Designing a minibinder against a RelE/ParE family toxin

The starting design was a 76-residue minibinder that laid a helix, two strands and nearby loops against its target, a type II toxin-antitoxin RelE/ParE family toxin from Actinomycetes.

Target sequence: MGERYEIELEAEVQQWLDSLPPADYLRVMKLADFLADHAETLGEPQTRHLGGKLRELRFSLHRREQRITYWLAPARRIVMLTVFHKTRMRETAEVDRAHAAQQRCEAKHRPANSHEIYDRNVKEEEL

Starting design: MEVRVEEREEGVYSVSIFLSREEAEGEEQGRKLLEAMRELKRRLGPLHRLRIVSPLDSSPEVISFLLYKVSPEELQ

Co-folded model of the target and the binder:
């Protein structure tokens, strides 16, 4: 029995999730939930180390490769930092941006914050 | 795919979506979840909010959540 991590969302990831059609939202949150239960053991192809404390969650939406970067913070927290669509031309810059986000998060983050329940409005136009 | 809906109280539904292993893989999962949400709209009418409440089963074959309908009071 592994211990479950709690998921925390930086504003960028929260805003991106809120932008998704409901079906996509459910799928991404299911992947995040799986990561929370398997945070220390989940590896390729679902996740990858990006150096230092940075990792990425890997998945596709509508045949486009997506990445959510994250790190395993103290007190069993997964902090999701950035989200991007993978392209050949942009990946290095996105990884650098994610490293900076992780470092800022670690410098400022307090252990008492968590996000245990995910609520959102349904965008019926996108059904 | 099987979509189970149980009304917990007026306007609040517990939804469980059961997928086969093949349905739960990759892009097919997204297609099936869209199909399920459309079925829920047909069966229940306008939908307002969903809330993920089931971390108890991390299996990709089972998706569970609460679904809230639009209420007259929320349209003011």
């Amino acid at each position: 029995m592994g211990e479950r991590y709690e998921i925390e969302l930086e504003a960028e990831v929260q805003q991106w999730l809120d932008s998704l059609p409901p079906a996509d939202y459910l799928r991404v949150m299911k992947l995040a939930d799986f990561l929370a239960d398997h945070a220390e053991t989940l590896g390729e192809p679902q996740t990858r180390h990006l150096g230092g404390k940075l990792r990425e969650l890997r998945f596709s939406l509508h045949r486009r490769e997506q990445r959510i970067t994250y790190w395993l913070a103290p007190a069993r927290r997964i902090v999701m930092l950035t989200v991007f669509h993978k392209t050949r031309m942009r990946e290095t810059a996105e990884v650098d941006r994610a490293h900076a986000a992780q470092q800022r998060c670690e410098a400022k983050h307090r252990p008492a914050n968590s996000h245990e329940i995910y609520d959102r409005n349904v965008k019926e136009e996108e059904l | 795919m099987e979509v189970r809906v149980e009304e917990r109280e007026e306007g609040v539904y517990s939804v469980s979506i059961f997928l086969s292993r093949e349905e739960a893989e990759g892009e097919e999962q997204g297609r099936k979840l869209l199909e399920a949400m459309r079925e829920l709209k047909r069966r229940l009418g306008p939908l307002h909010r969903l809330r993920i409440v089931s971390p108890l089963d991390s299996s990709p074959e089972v998706i569970s959540f609460l679904l809230y309908k639009v209420s007259p009071e929320e349209l003011q």

The binder's third strand paired through the backbones of His48, Leu50 and Ile52 with target Val122, Arg120 and Tyr118. Its first helix stretched from target Arg27 to Leu127, while its fourth strand and the preceding loop met target Leu26 and Lys30. All structures and binding changes described here were computed, not measured in the lab.

1. The substitution E27S removed a binder helix glutamate that formed a salt bridge with target Arg27 and hydrogen-bonded to the backbone of target His62 and Arg63. Its predicted effect on binding was detrimental, so the start remained the running best. Serine held no lasting contact, probably because it is short and uncharged.

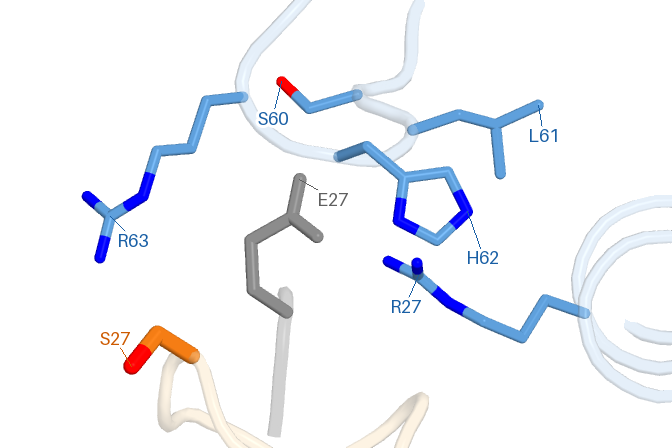
E27S, with the old side chain gray, the new one orange, and target Arg27, His62 and Arg63 blue. Dashes in these pictures mark polar contacts in a single prediction; a bond that most other predictions lack is treated as absent in the text.

2. S59L enlarged a binder loop serine that made a backbone hydrogen bond to target Lys30. On this prediction, it would make binding much weaker. The binder could not be placed reliably, perhaps because leucine crowded the loop.

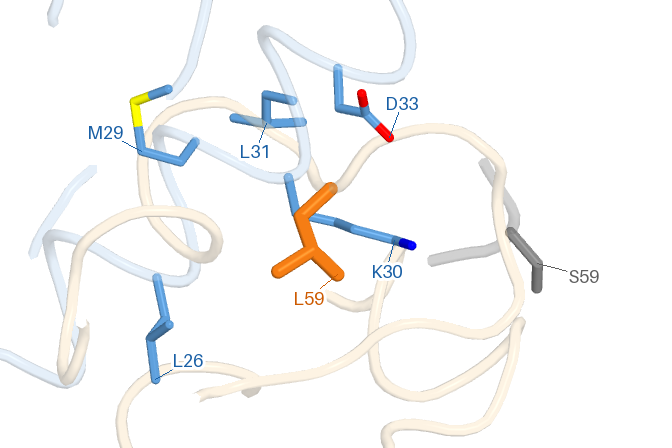
S59L overlaid on the earlier pose, near target Leu26, Lys30 and Asp33.

3. L47A and R49M changed a binder leucine resting on target Val122 and an arginine grazing target Asp119 through Val122. Predicted affinity was about unchanged, and the pair was not kept. Alanine touched target Leu127 and methionine met Asp119 and Asn121, possibly offsetting the lost packing.

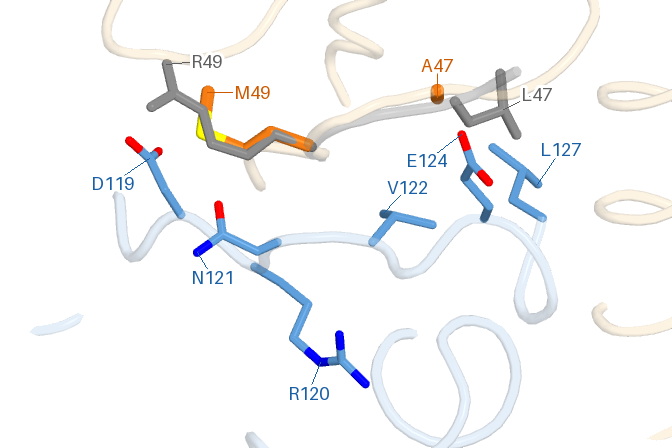
L47A and R49M near target Asp119, Asn121, Val122 and Leu127.

4. L47G and H48I replaced that same leucine and the binder histidine paired with the backbone of target Val122. The computed guess was that they greatly weakened binding. No dependable pose emerged, and glycine's flexibility may have loosened the start of the strand, though neither substitution was tested alone.

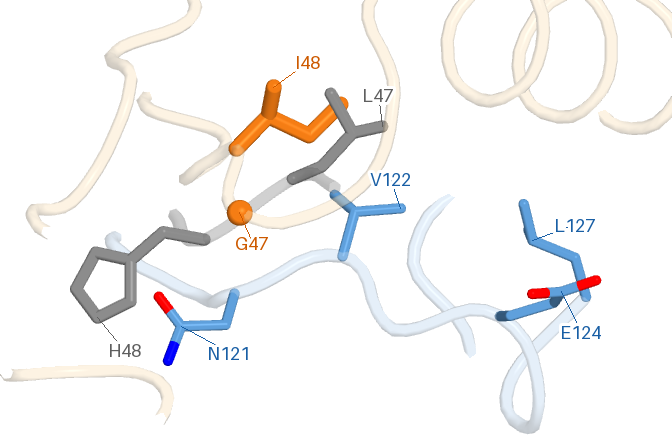
L47G and H48I near target Asn121, Val122 and Glu124.

5. Q29G removed a binder glutamine hydrogen-bonded to target Arg27, and R49E reversed a charge beside target Asp119. This binder was a far weaker predicted hit than the running best. Its placement was uncertain. Glycine could have destabilized the helix, or glutamate could have repelled the aspartate.

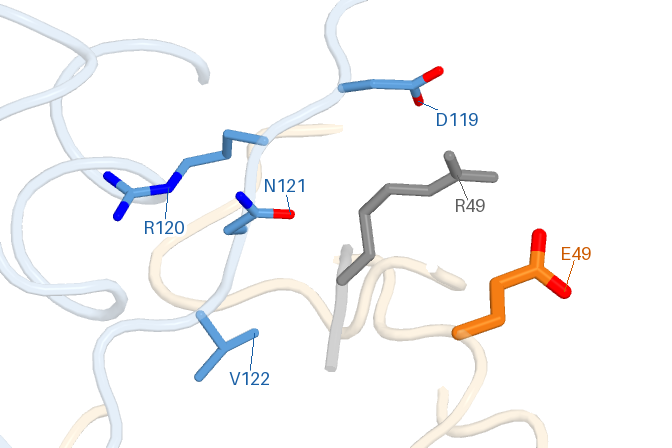
R49E overlaid on the earlier pose, near target Asp119 through Val122.

6. R49Y and F65V replaced the binder's lightly engaged arginine and a phenylalanine lying against target Leu26. The modelled effect on binding was strongly detrimental. With no trustworthy pose, lost hydrophobic cover and added tyrosine bulk both remained possible causes.

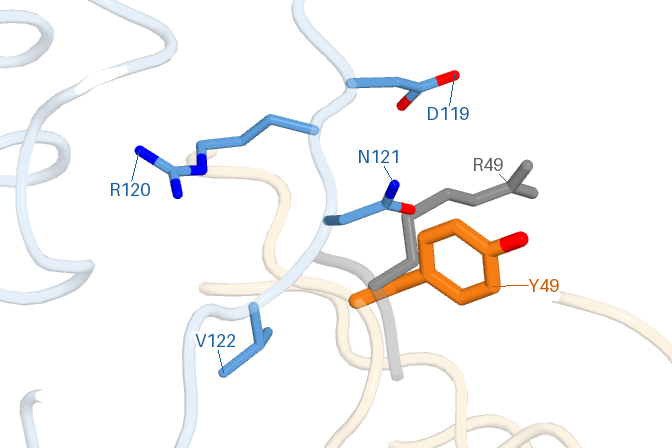
R49Y overlaid on the earlier pose, near target Asp119 through Val122.

7. H48K and I52Y altered both ends of the binder's pairing strand, where histidine bonded to target Val122 and isoleucine touched target Tyr25, Met29 and Tyr118. On this prediction, they would make binding much stronger, and the variant became the running best. Lysine kept the backbone pairing. Tyrosine gave up target Tyr118 but lay against Tyr25, Met29, Lys30 and Asp33, and both it and binder Ser54 hydrogen-bonded to that aspartate. A ring with a polar tip plausibly suited this partly greasy, partly charged patch, although the gain belonged to the pair.

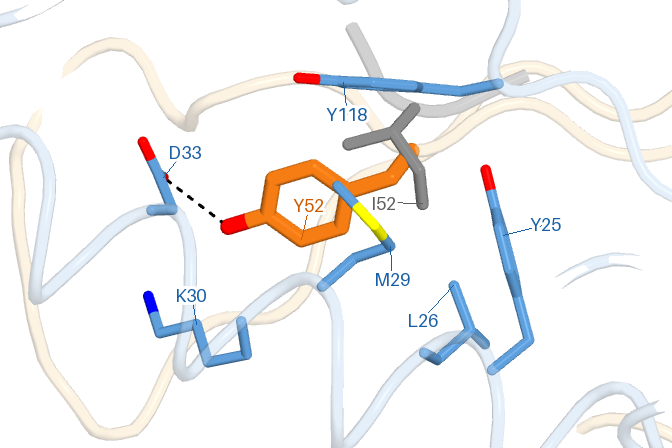
I52Y near target Tyr25, Met29, Lys30, Asp33 and Tyr118.

8. Q29E and L33W changed binder helix residues touching target Arg27 and Ala23, respectively. Predicted affinity was reduced. Glutamate formed salt bridges with target Arg27 and Lys30, and tryptophan reached target Leu26, but binder Gly26 and Glu27 lost their bonds to Arg27. The new contacts may have displaced more useful ones.

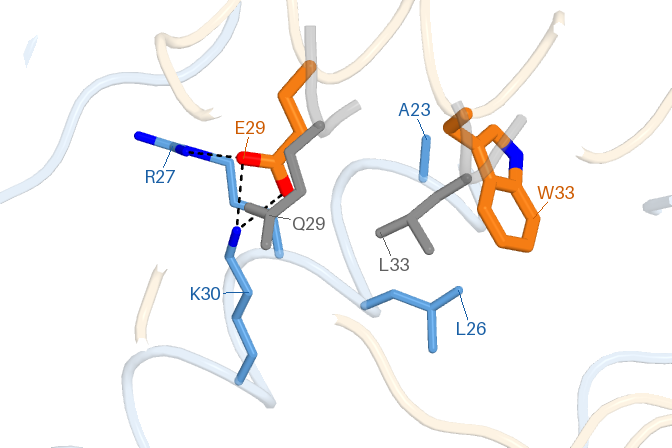
Q29E and L33W near target Ala23, Leu26, Arg27 and Lys30.

9. E27I and S59A replaced the binder glutamate bridging to target Arg27 and the serine bonded to target Lys30. The computed guess was that they weakened binding. Alanine preserved the backbone bond, whereas isoleucine only brushed target Arg63. Together with step 1, this suggested that losing the carboxylate was costly.

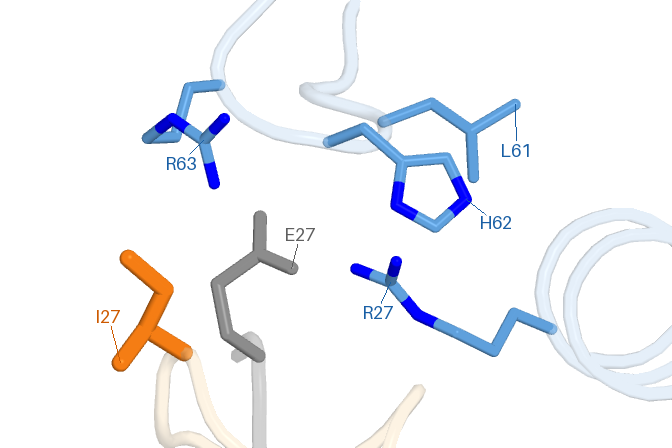
E27I near target Arg27, His62 and Arg63.

10. L33P replaced a binder helix leucine resting on target Ala23. This binder was a much weaker predicted hit than the running best. Proline made no stable contact, and binder Gly26 and Glu27 lost their bonds to target Arg27. Lacking a backbone amide hydrogen, proline probably distorted the helix.

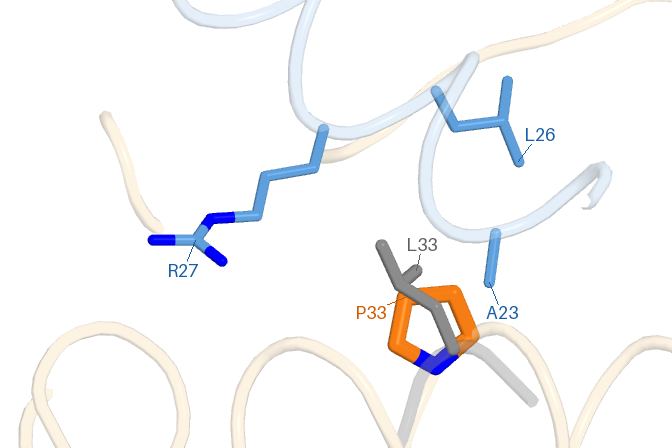
L33P near target Ala23, Leu26 and Arg27.

11. R49L removed a binder arginine that, in the running best, lay against target Asp119 and Arg120 and formed a salt bridge with the aspartate. The predicted effect was strongly detrimental. No reliable pose was found. The salt bridge may have become important, since methionine was tolerated in step 3, when the arginine was scarcely engaged.

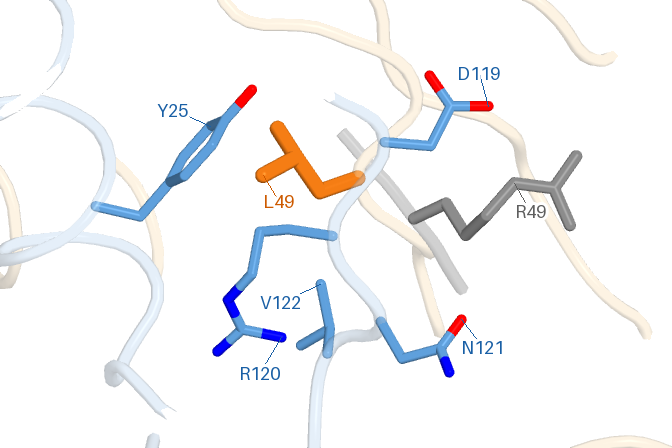
R49L overlaid on the earlier pose, near target Tyr25, Asp119 and Arg120.

12. Q29Y and I63M changed binder residues contacting target Arg27 and Leu26, respectively. On this prediction, they would make binding weaker. Methionine kept that leucine and added target Lys30, which tyrosine merely skimmed. Binder Glu27 switched its salt bridge from target Arg27 to Arg63, so disruption around Arg27 was again a possible cause.

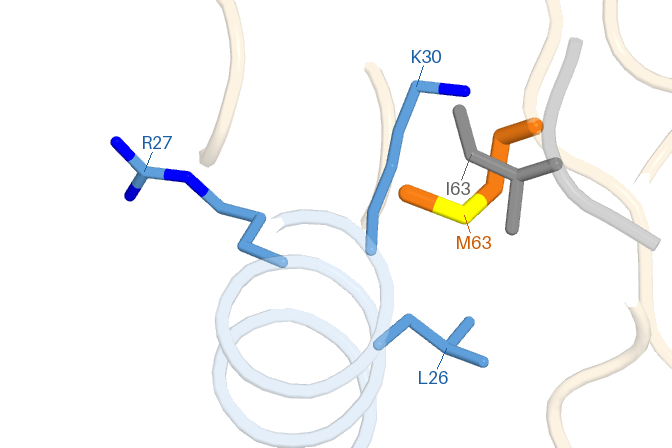
I63M near target Leu26, Arg27 and Lys30.

13. L47V and K48Y replaced the binder leucine touching target Val122 and the lysine paired with its backbone. Expected affinity was reduced. Both new residues made only glancing contact, the backbone bond disappeared, and binder Lys41 lost its salt bridge to target Glu124. This end of the strand had probably loosened.

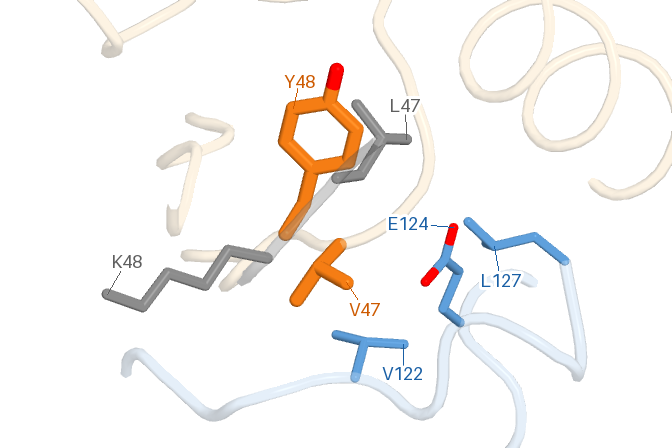
L47V and K48Y near target Val122, Glu124 and Leu127.

14. L34V and K48L changed a binder leucine grazing target Ala23 and Glu126, and the lysine paired with target Val122. The computed guess was that they weakened binding. Valine settled against target Ala23 and the pairing survived, but binder Glu27 and Arg49 lost their salt bridges, which may explain the decline.

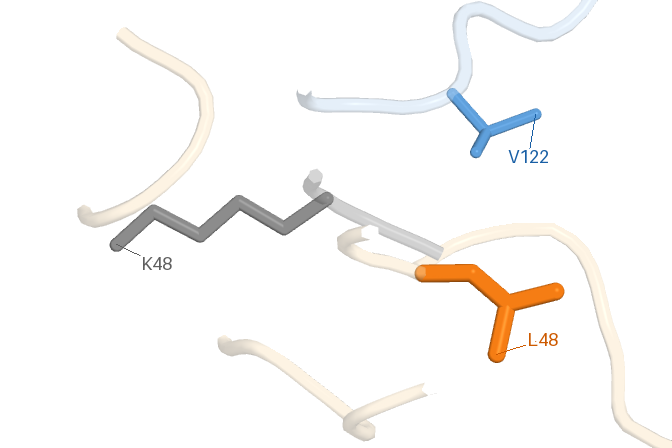
K48L beside target Val122.

15. I63A and F65N replaced the binder's fourth-strand side chains covering target Leu26. This binder was a far weaker predicted hit than the running best. It found no convincing placement, plausibly because a small residue and a polar one could not bury that leucine.

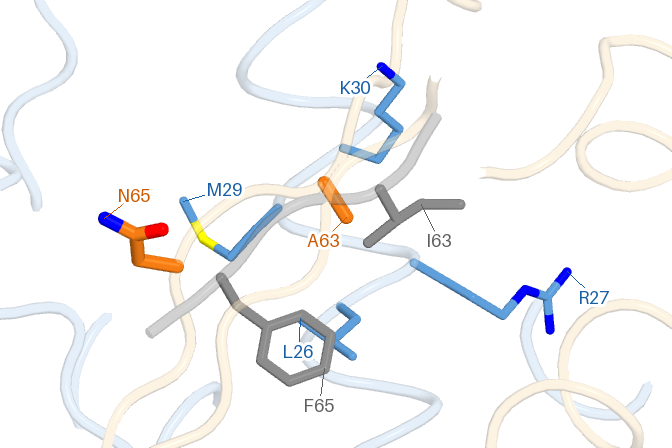
I63A and F65N overlaid on the earlier pose, near target Leu26 and Lys30.

16. R38D and S59T changed a binder arginine lying on target Leu127 and the serine bonded to target Lys30. The modelled effect was strongly detrimental. Threonine retained the backbone bond, but aspartate had no steady partner and binder Lys41 lost its bridge to target Glu124. Negative charge near the target's acidic end, or branching in the binder loop, may have been responsible.

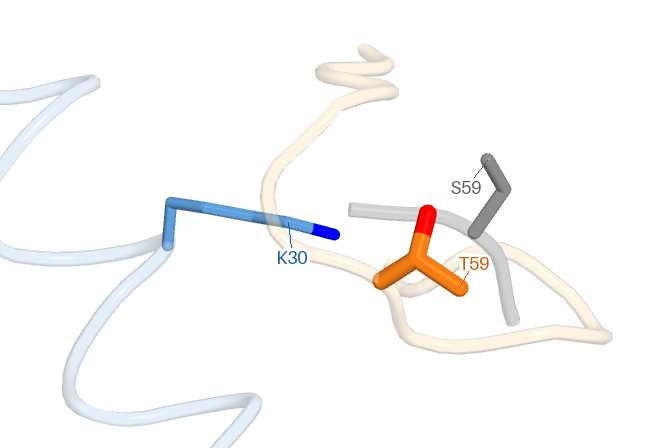
S59T beside target Lys30.

17. L50M replaced a binder strand leucine nestled among target Pro22, Tyr25, Leu26 and Arg120. On this prediction, it would make binding stronger, and it joined the running best. Methionine kept those contacts and the backbone pairing while reaching target Val122, and binder Leu47 gained a backbone hydrogen bond to target Glu124. The longer, flexible side chain probably fitted better, although binder Arg51 lost its salt bridge to target Asp119.

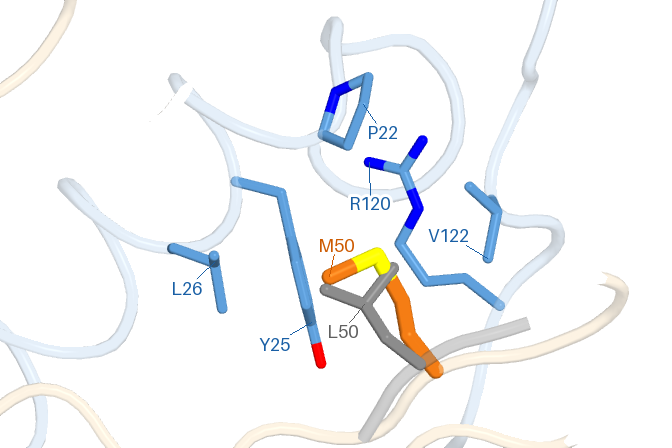
L50M near target Pro22, Tyr25, Leu26, Arg120 and Val122.

The best design overall carried H48K, L50M and I52Y. It had a confidently modelled interface and was predicted to bind far better than the start.

Final design: MEVRVEEREEGVYSVSIFLSREEAEGEEQGRKLLEAMRELKRRLGPLKRMRYVSPLDSSPEVISFLLYKVSPEELQ

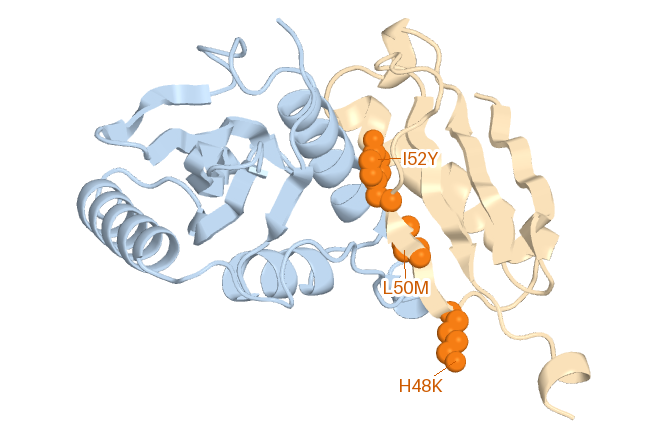
The final complex, with the target pale blue, the binder pale orange, and side chains that differ from the start as orange spheres.

The predictions favored a binder strand paired with target Arg120 and Val122. Along it they preferred flexible, hydrophobic Met50, positively charged Arg49 beside target Asp119, and aromatic Tyr52 reaching target Asp33, introduced together with Lys48. Elsewhere on the binder they favored acidic Glu27 facing target Arg27, large hydrophobic residues at 63 and 65 over target Leu26, and a small serine at 59. They argued against proline in the first helix, leucine at 49 or 59, and losing the charge at 27. On the less direct evidence of paired substitutions, they also discouraged replacing binder Gln29, placing acids at 38 or 49, and putting bulky hydrophobic residues at 48.